Nanobody mutations against a MoaD/ThiS family protein

The surface this nanobody covers is a run of strands with exposed aromatic side chains, bordered by loops, a short helix near the N-terminus and the start of the C-terminal tail. It belongs to a MoaD/ThiS family protein from Ilumatobacteraceae. Every structure and outcome here reflects how a prediction model sees the interface, and none is a laboratory measurement.

Target sequence: MAQVTFAKALQRHVDCPPATIEADTLRGVFDGYFAQFPAARTYVLDEHGAVRRHIAVFVAGELIADRGGLADGVDADDDVHVFQALSGGAT

Starting nanobody: QVQLQESGGGLVQAGGSLRLSCAASGRTDSINSMGWFRQAPGKEREFVATIDLSDGRAYYTDSVKGRFTISRDNAKNTVYLQMNSLKPDDTAVYYCAATLDDDDIVYSAENVDYWGQGTQVTVSS

Co-folded model of the target and the binder:
């Protein structure tokens, strides 16, 4: 099961606590995560389901390759970290 | 003010190794993370690696996985980039980068608060 963790700055703006999700791809991890914490979805994904430009996602400490399809593989016990760029913040 | 000074660049054969250093000085107690970017001729500056100084977690771009290691020495306010198995495609000016307190790490040029002057790394075939 993958451990999903958001940057503390994001946690101050939206309900996105750490959680464990069972899935084989980043898409599946986010689908499972946003089913539990739906308010976080629009902060991370755009209307097309792609990761927003001001959001960085790392799987096992590595920046993801597929921001649109989210097809990156996720192994058991992988960490998924989600960060927000300060310069890209929308008010 | 924070000043960043890179060192350790140079010319190396493909398959070789280099260790870059970045020493921070000035108001260093507010630095949240430090990292490395690189810029090859004719390309935009790209993220390489970063380390969160609060917990020591390291983050890497996918093209350097398993070859590069970022580490820190908090006593010296210095981060290192150990670059192994170097390829000609790694040829670039390597820039140290830092971001201040806000729980975010440095991973894009837009969220960098301070840049170093750069050190040239050249990998010959």
């Amino acid at each position: 099961m993958a451990q999903v963790t958001f940057a503390k700055a994001l946690q101050r703006h939206v309900d996105c606590p750490p959680a464990t999700i069972e899935a084989d791809t980043l898409r599946g991890v986010f689908d499972g995560y946003f089913a539990q914490f739906p308010a976080a979805r629009t902060y991370v994904l755009d209307e097309h389901g792609a990761v927003r430009r001001h959001i960085a996602v790392f799987v096992a400490g590595e920046l993801i390759a597929d921001r649109g399809g989210l097809a990156d593989g996720v192994d058991a016990d992988d960490d998924v970290h989600v960060f927000q760029a300060l310069s890209g913040g929308a008010t | 003010q924070v000043q960043l000074q890179e060192s350790g660049g140079g010319l190396v054969q493909a398959g070789g190794s280099l260790r870059l250093s970045c020493a921070a000085s000035g108001r260093t107690d507010s630095i949240n993370s430090m990292g490395w970017f690189r810029q090859a001729p004719g390309k935009e500056r790209e993220f390489v690696a970063t380390i969160d100084l609060s917990d020591g977690r390291a983050y890497y771009t996918d093209s350097v996985k398993g070859r590069f290691t970022i580490s820190r020495d908090n006593a010296k306010n210095t981060v290192y980039l150990q670059m192994n198995s170097l390829k000609p495609d790694d040829t670039a000016v390597y820039y140290c980068a830092a971001t201040l307190d806000d729980d975010d790490i440095v991973y894009s040029a837009e969220n960098v608060d301070y840049w170093g002057q750069g050190t040239q790394v050249t990998v010959s075939s």

Residues are numbered sequentially along each chain, without an antibody numbering scheme. Each step mutates the binder and is compared with the baseline, the best design up to that point.

Step 1. Y59R, in CDR2, lowers predicted affinity. The binder's Tyr59 lies against the target's Phe58, His81 and Phe83, whereas the arginine variant cannot be placed with confidence. A flexible, charged chain is probably a poor substitute for a ring on this aromatic patch.

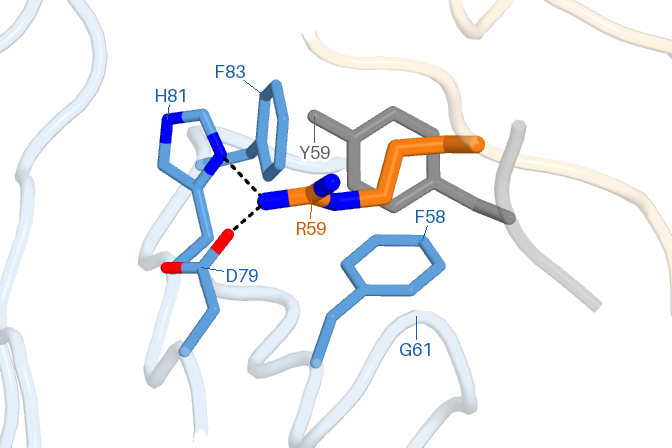
Y59R is shown with target Phe58, Gly61, Asp79, His81 and Phe83, with the old side chain gray, the new one orange and target residues blue. These views use one predicted model apiece and draw its polar contacts as dashes; the text goes by what most predictions agree on, which may be fewer bonds.

Step 2. With A58T, also in CDR2, predicted binding is essentially unchanged. Alanine and threonine both just graze the target's Gly61, so the added bulk and hydroxyl have little to engage. The baseline stays as it is.

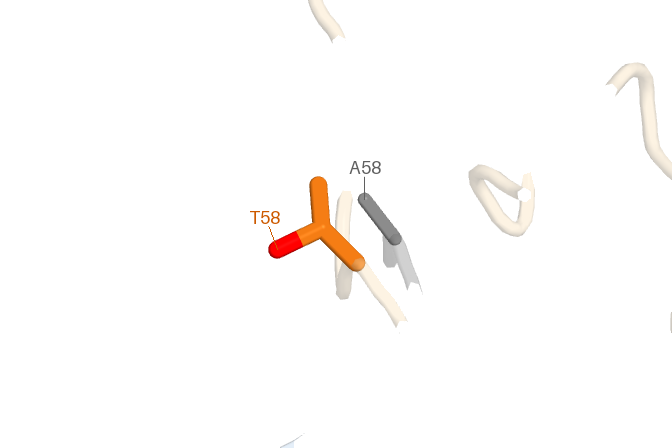
A58T is shown with no target residue near enough to be drawn.

Step 3. Y59L scores below the baseline. Tyrosine's contacts with target Phe58, His81 and Phe83 give way to an uncertain binding mode. Leucine is hydrophobic but branched, which suggests that the patch needs a flat ring as well as nonpolar surface.

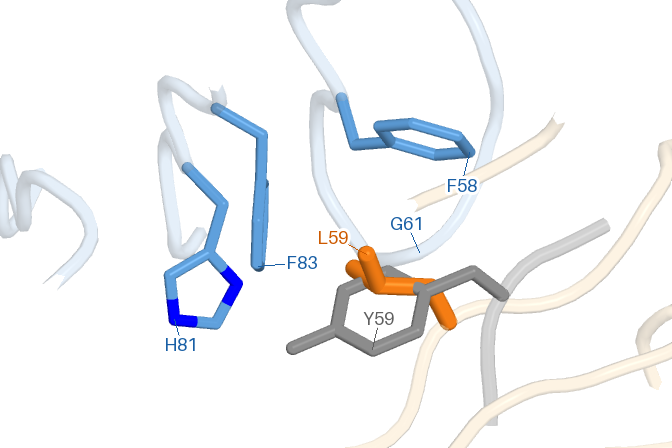
Y59L is shown with target Phe58, Gly61, His81 and Phe83.

Step 4. I105S, in CDR3, underperforms in silico. Isoleucine rests on the target's Phe58 and Phe83, and with serine no reliable arrangement emerges. A small polar side chain presumably leaves those rings poorly covered.

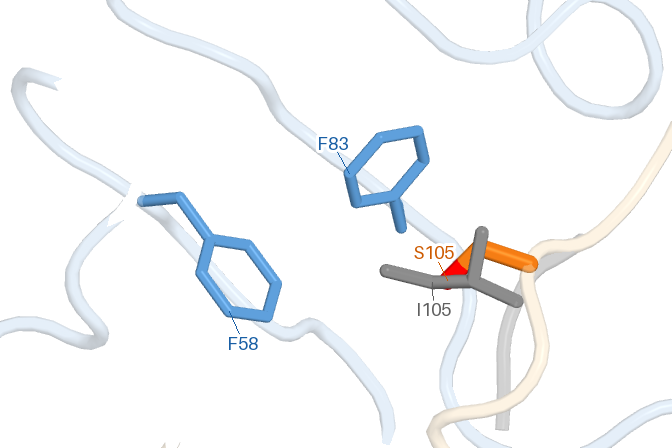
I105S is shown with target Phe58 and Phe83.

Step 5. A58T/Y107H raises predicted affinity and becomes the baseline. Binder Thr58 still only skims target Gly61. In CDR3, Tyr107 hydrogen-bonds to the backbone of target His54 and Ala85 and contacts Ala56, Gln84 and Ala85. Histidine gives up those bonds and sits against Ala56, Phe83 and Ala85. Since A58T alone is neutral, the gain probably comes from histidine, perhaps through its contact with Phe83.

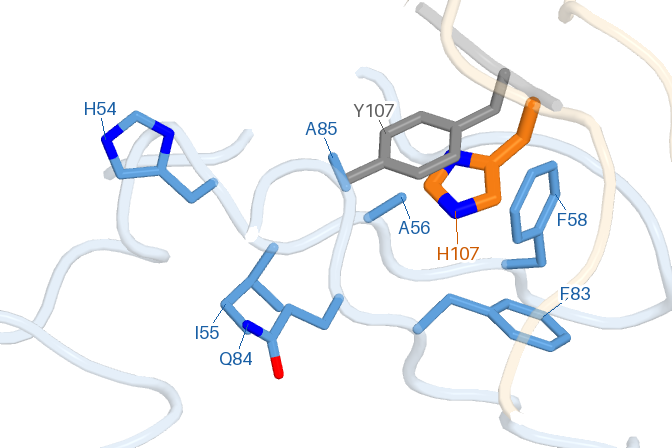
Y107H is shown with target His54, Ala56, Phe83, Gln84 and Ala85.

Step 6. Predicted binding is sharply reduced by H107D. Histidine's fit against target Ala56, Phe83 and Ala85 is lost, and the model finds no dependable placement. Removing the ring and burying a carboxylate on this largely nonpolar surface would both be costly.

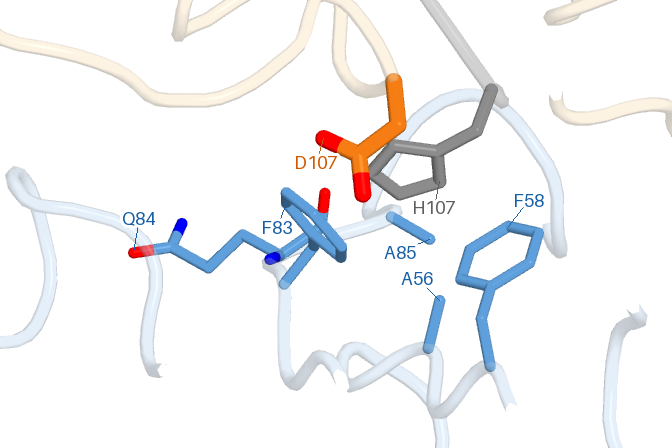
H107D is shown with target Ala56, Phe58, Phe83, Gln84 and Ala85.

Step 7. H107W outperforms the baseline in silico and is carried forward. Tryptophan keeps histidine's contacts with target Ala56, Phe83 and Ala85 and extends to His54, Ile55 and Gln84. Its broad indole appears to cover the hollow between these neighboring strands more completely.

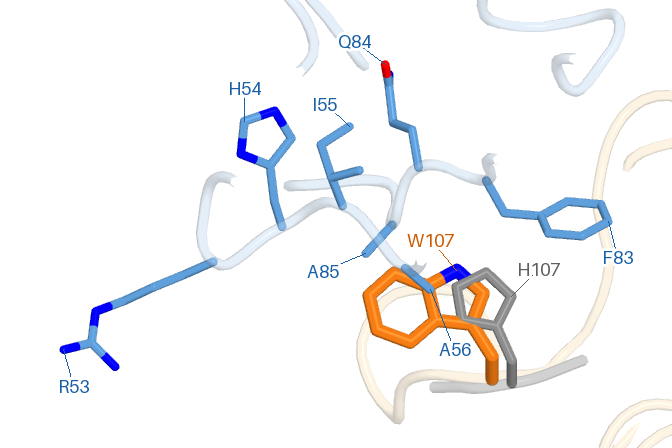
H107W is shown with target His54, Ile55, Ala56, Phe83, Gln84 and Ala85.

Step 8. R57Y, in CDR2, scores about level with the baseline and is not kept. Arginine forms a salt bridge with the target's Asp79 and leans on His81, while tyrosine retains only the His81 contact. Either the bridge contributes little or the ring makes up for its loss.

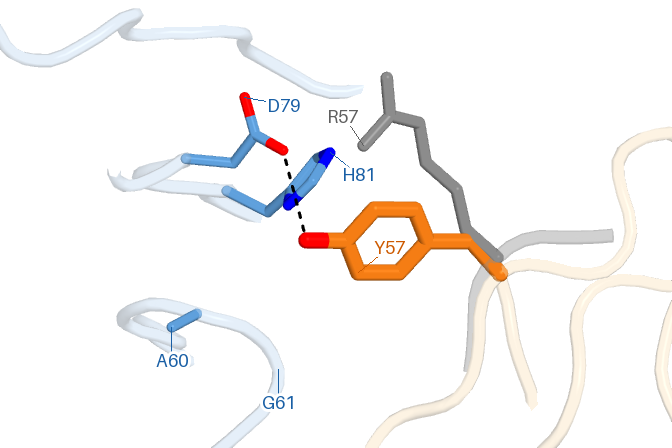
R57Y is shown with target Asp79 and His81.

Step 9. Y59F/D101R leaves predicted affinity about the same, so the baseline stands. Phenylalanine keeps tyrosine's contacts with target Phe58, His81 and Phe83 and adds Gly61. In CDR3, Arg101 reaches target Leu86, which aspartate hardly meets, and binder Arg57 gains a hydrogen bond to His81. The hydroxyl at position 59 looks dispensable, although the paired mutations could offset each other.

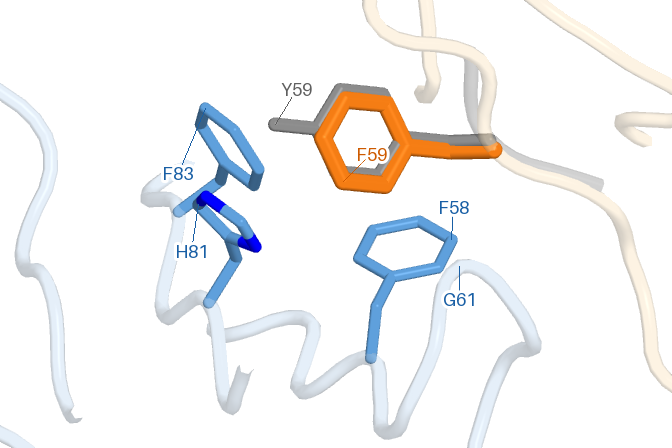
Y59F is shown with target Phe58, Gly61, His81 and Phe83.

Step 10. W107H/N111L is inferior by the score. Histidine gives up tryptophan's contacts with target His54, Ile55 and Gln84. At CDR3 position 111, leucine lies against target Leu86 just as asparagine does, and binder Asp104 moves onto Phe83. Step 7 suggests that losing the indole is enough to explain the decline, leaving leucine's own effect unknown.

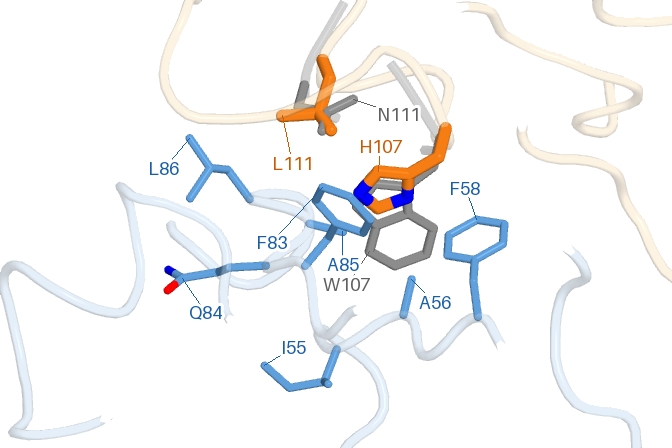
W107H/N111L is shown with target Ile55, Ala56, Phe83, Gln84, Ala85 and Leu86.

Step 11. Predicted affinity is lower for S108V/E110D, both in CDR3. Valine presses against target Ala85, which serine only brushes. Aspartate trades glutamate's faint contacts with Ala85 and Leu86 for one with Ser87, and binder Arg57 gains a hydrogen bond to target His81. These contacts do not explain the loss, and neither mutation can be singled out.

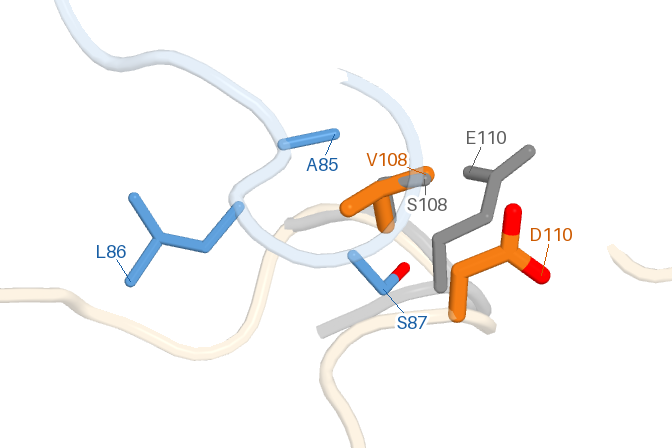
S108V/E110D is shown with target Ala85, Leu86 and Ser87.

Step 12. W107T scores far below the baseline. Threonine meets only the target's Phe58, abandoning the indole's footprint across His54 to Ala56 and Phe83 to Ala85. Binder Ser108 and Glu110 settle against target Ala85 and Leu86 respectively, but apparently cannot compensate for the missing ring.

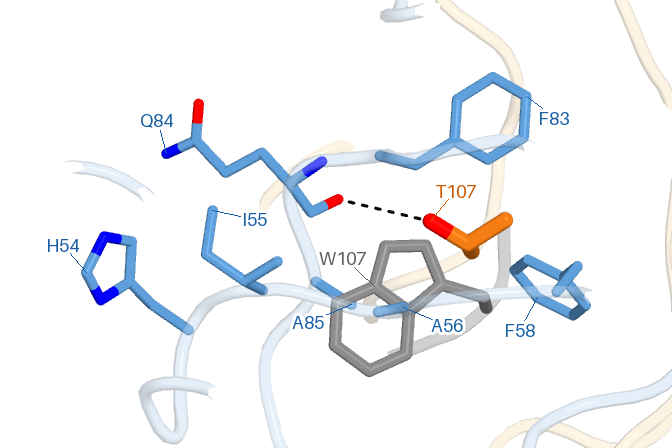
W107T is shown with target His54, Ala56, Phe58, Phe83 and Ala85.

Step 13. With W107P, predicted binding is greatly reduced. Tryptophan's contacts around target Ala56 and Phe83 disappear, and the complex has no well-defined geometry. Proline offers little reach and no aromatic face, and its constrained backbone may also distort CDR3.

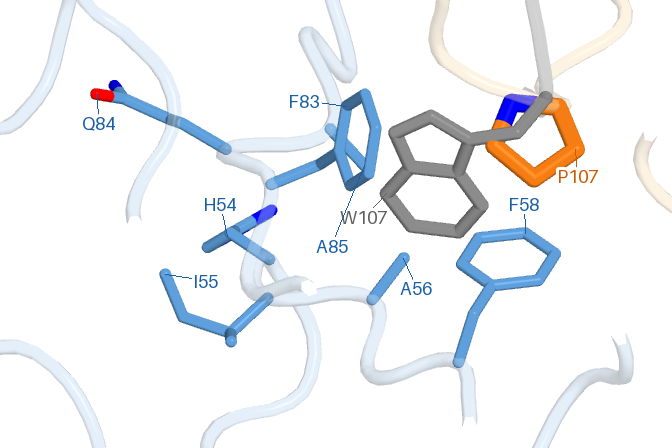
W107P is shown with target His54, Ala56, Phe83, Gln84 and Ala85.

Step 14. D104N, in CDR3, is superior by the score and becomes the baseline. Aspartate lies at the fringe of target Phe83, Gln84 and Leu86, whereas asparagine hydrogen-bonds to the Gln84 backbone. Binder Glu110 also closes in on target Ala85. The amide can donate a hydrogen bond and is easier to bury than a carboxylate, either of which could account for the gain.

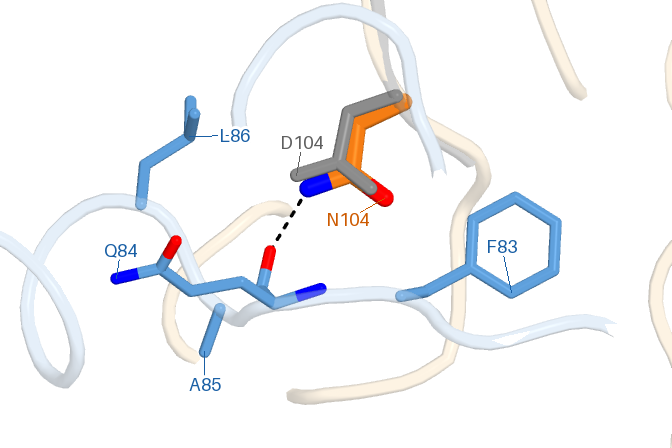
D104N is shown with target Phe83, Gln84, Ala85 and Leu86.

Step 15. S108Y underperforms the baseline in silico. Serine scarcely reaches target Ala85, while tyrosine contacts both Ala85 and His54 and hydrogen-bonds to the latter. However, binder Glu110 loses its contact with Ala85. Extra bulk here may disturb the seating of CDR3, which would also fit the valine variant in step 11.

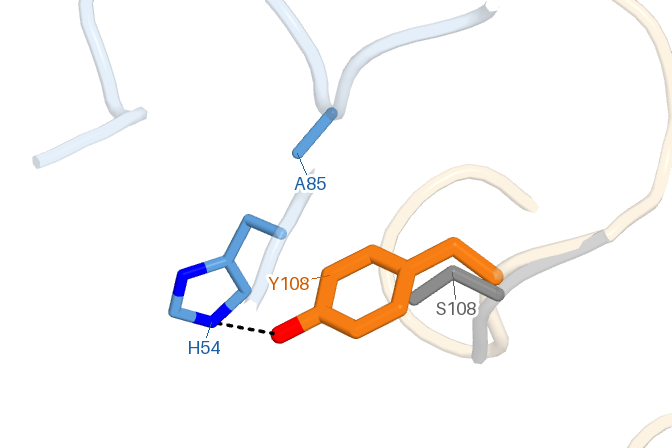
S108Y is shown with target His54 and Ala85.

Step 16. E110S makes no clear difference to predicted binding and is not adopted. Glutamate's contact with target Ala85 is replaced by a hydrogen bond from serine to the Leu86 backbone, which binder Asn111 now bonds to as well. Such exposed bonds compete with water and may yield little net benefit.

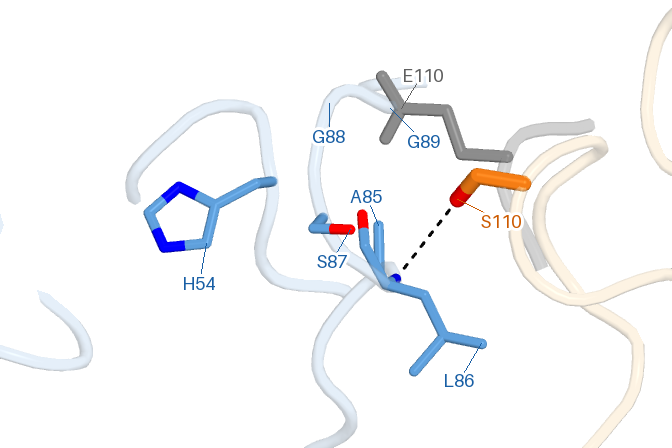
E110S is shown with target Ala85, Leu86 and Ser87.

Step 17. I105V gives lower predicted affinity. In this baseline isoleucine rests on the target's Phe83, and so does valine, so the contact partners do not explain the difference. Being one carbon shorter, valine plausibly covers the ring less well, in keeping with serine's result in step 4.

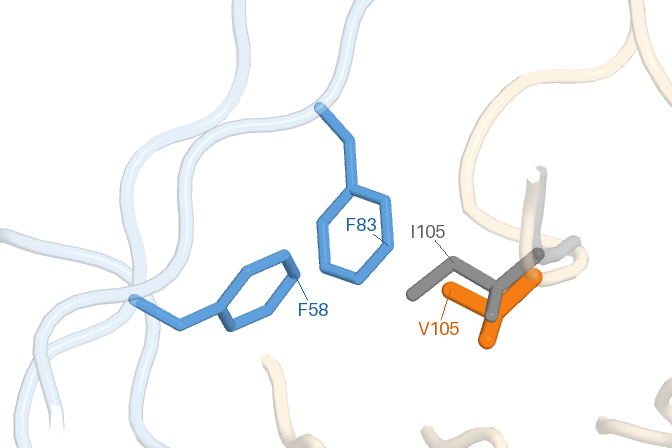
I105V is shown with target Phe58 and Phe83.

Step 18. R57N/W107H is far inferior by the score. Asparagine loses arginine's salt bridge to target Asp79 and retains only a glancing contact with His81. Histidine holds just Ala56 and Ala85 of the indole's footprint, and binder Glu110 leaves target Ala85. The drop is steeper than the earlier histidine comparisons imply, so R57N probably contributes, perhaps through poorer coverage of His81, though it is never tested alone.

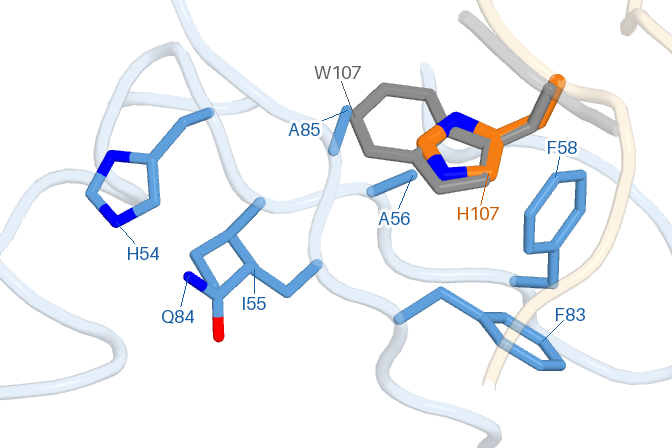
W107H is shown with target His54, Ile55, Ala56, Phe83, Gln84 and Ala85.

The best design overall comes from step 14 and carries A58T/D104N/Y107W relative to the start. It scores far above the starting nanobody, and its interface is predicted with moderate confidence.

Final nanobody: QVQLQESGGGLVQAGGSLRLSCAASGRTDSINSMGWFRQAPGKEREFVATIDLSDGRTYYTDSVKGRFTISRDNAKNTVYLQMNSLKPDDTAVYYCAATLDDDNIVWSAENVDYWGQGTQVTVSS

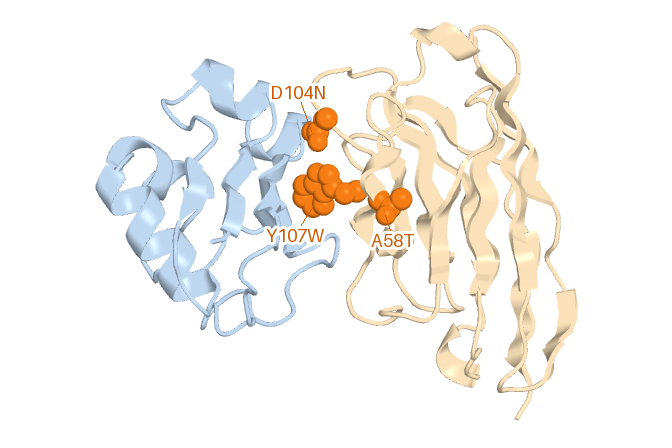
The final complex is shown with the target pale blue, the binder pale orange and the side chains that differ from the start as orange spheres.

The predictions favor a binder that covers the target's exposed strands with rings and nonpolar bulk. Binder position 107 needs an aromatic side chain to lie over target Ala56 and Ala85, with tryptophan preferred to histidine and histidine apparently preferred to tyrosine. Position 59 calls for tyrosine, or probably phenylalanine, against target Phe58, His81 and Phe83. Isoleucine suits position 105 over Phe83, and asparagine at 104 can bond to the Gln84 backbone. At 57, arginine and tyrosine both reach target His81 and serve about equally. Thr58 appears to be a passenger, and position 110 accepts glutamate or serine.

Other modelled contacts persist from start to finish but are untested. In the binder's framework, Phe47 rests on target Phe58, the Tyr60 backbone pairs with those of target Gly61 and Leu63, and Lys65 forms a salt bridge with target Glu62. In CDR3, Asp103 forms another with target Arg12.

The predictions argue against aspartate, threonine or proline at binder position 107, arginine or leucine at 59, smaller side chains at 105 and bulk at 108. They also give little reason to trade coverage of the aromatic patch for extra hydrogen bonds around its rim.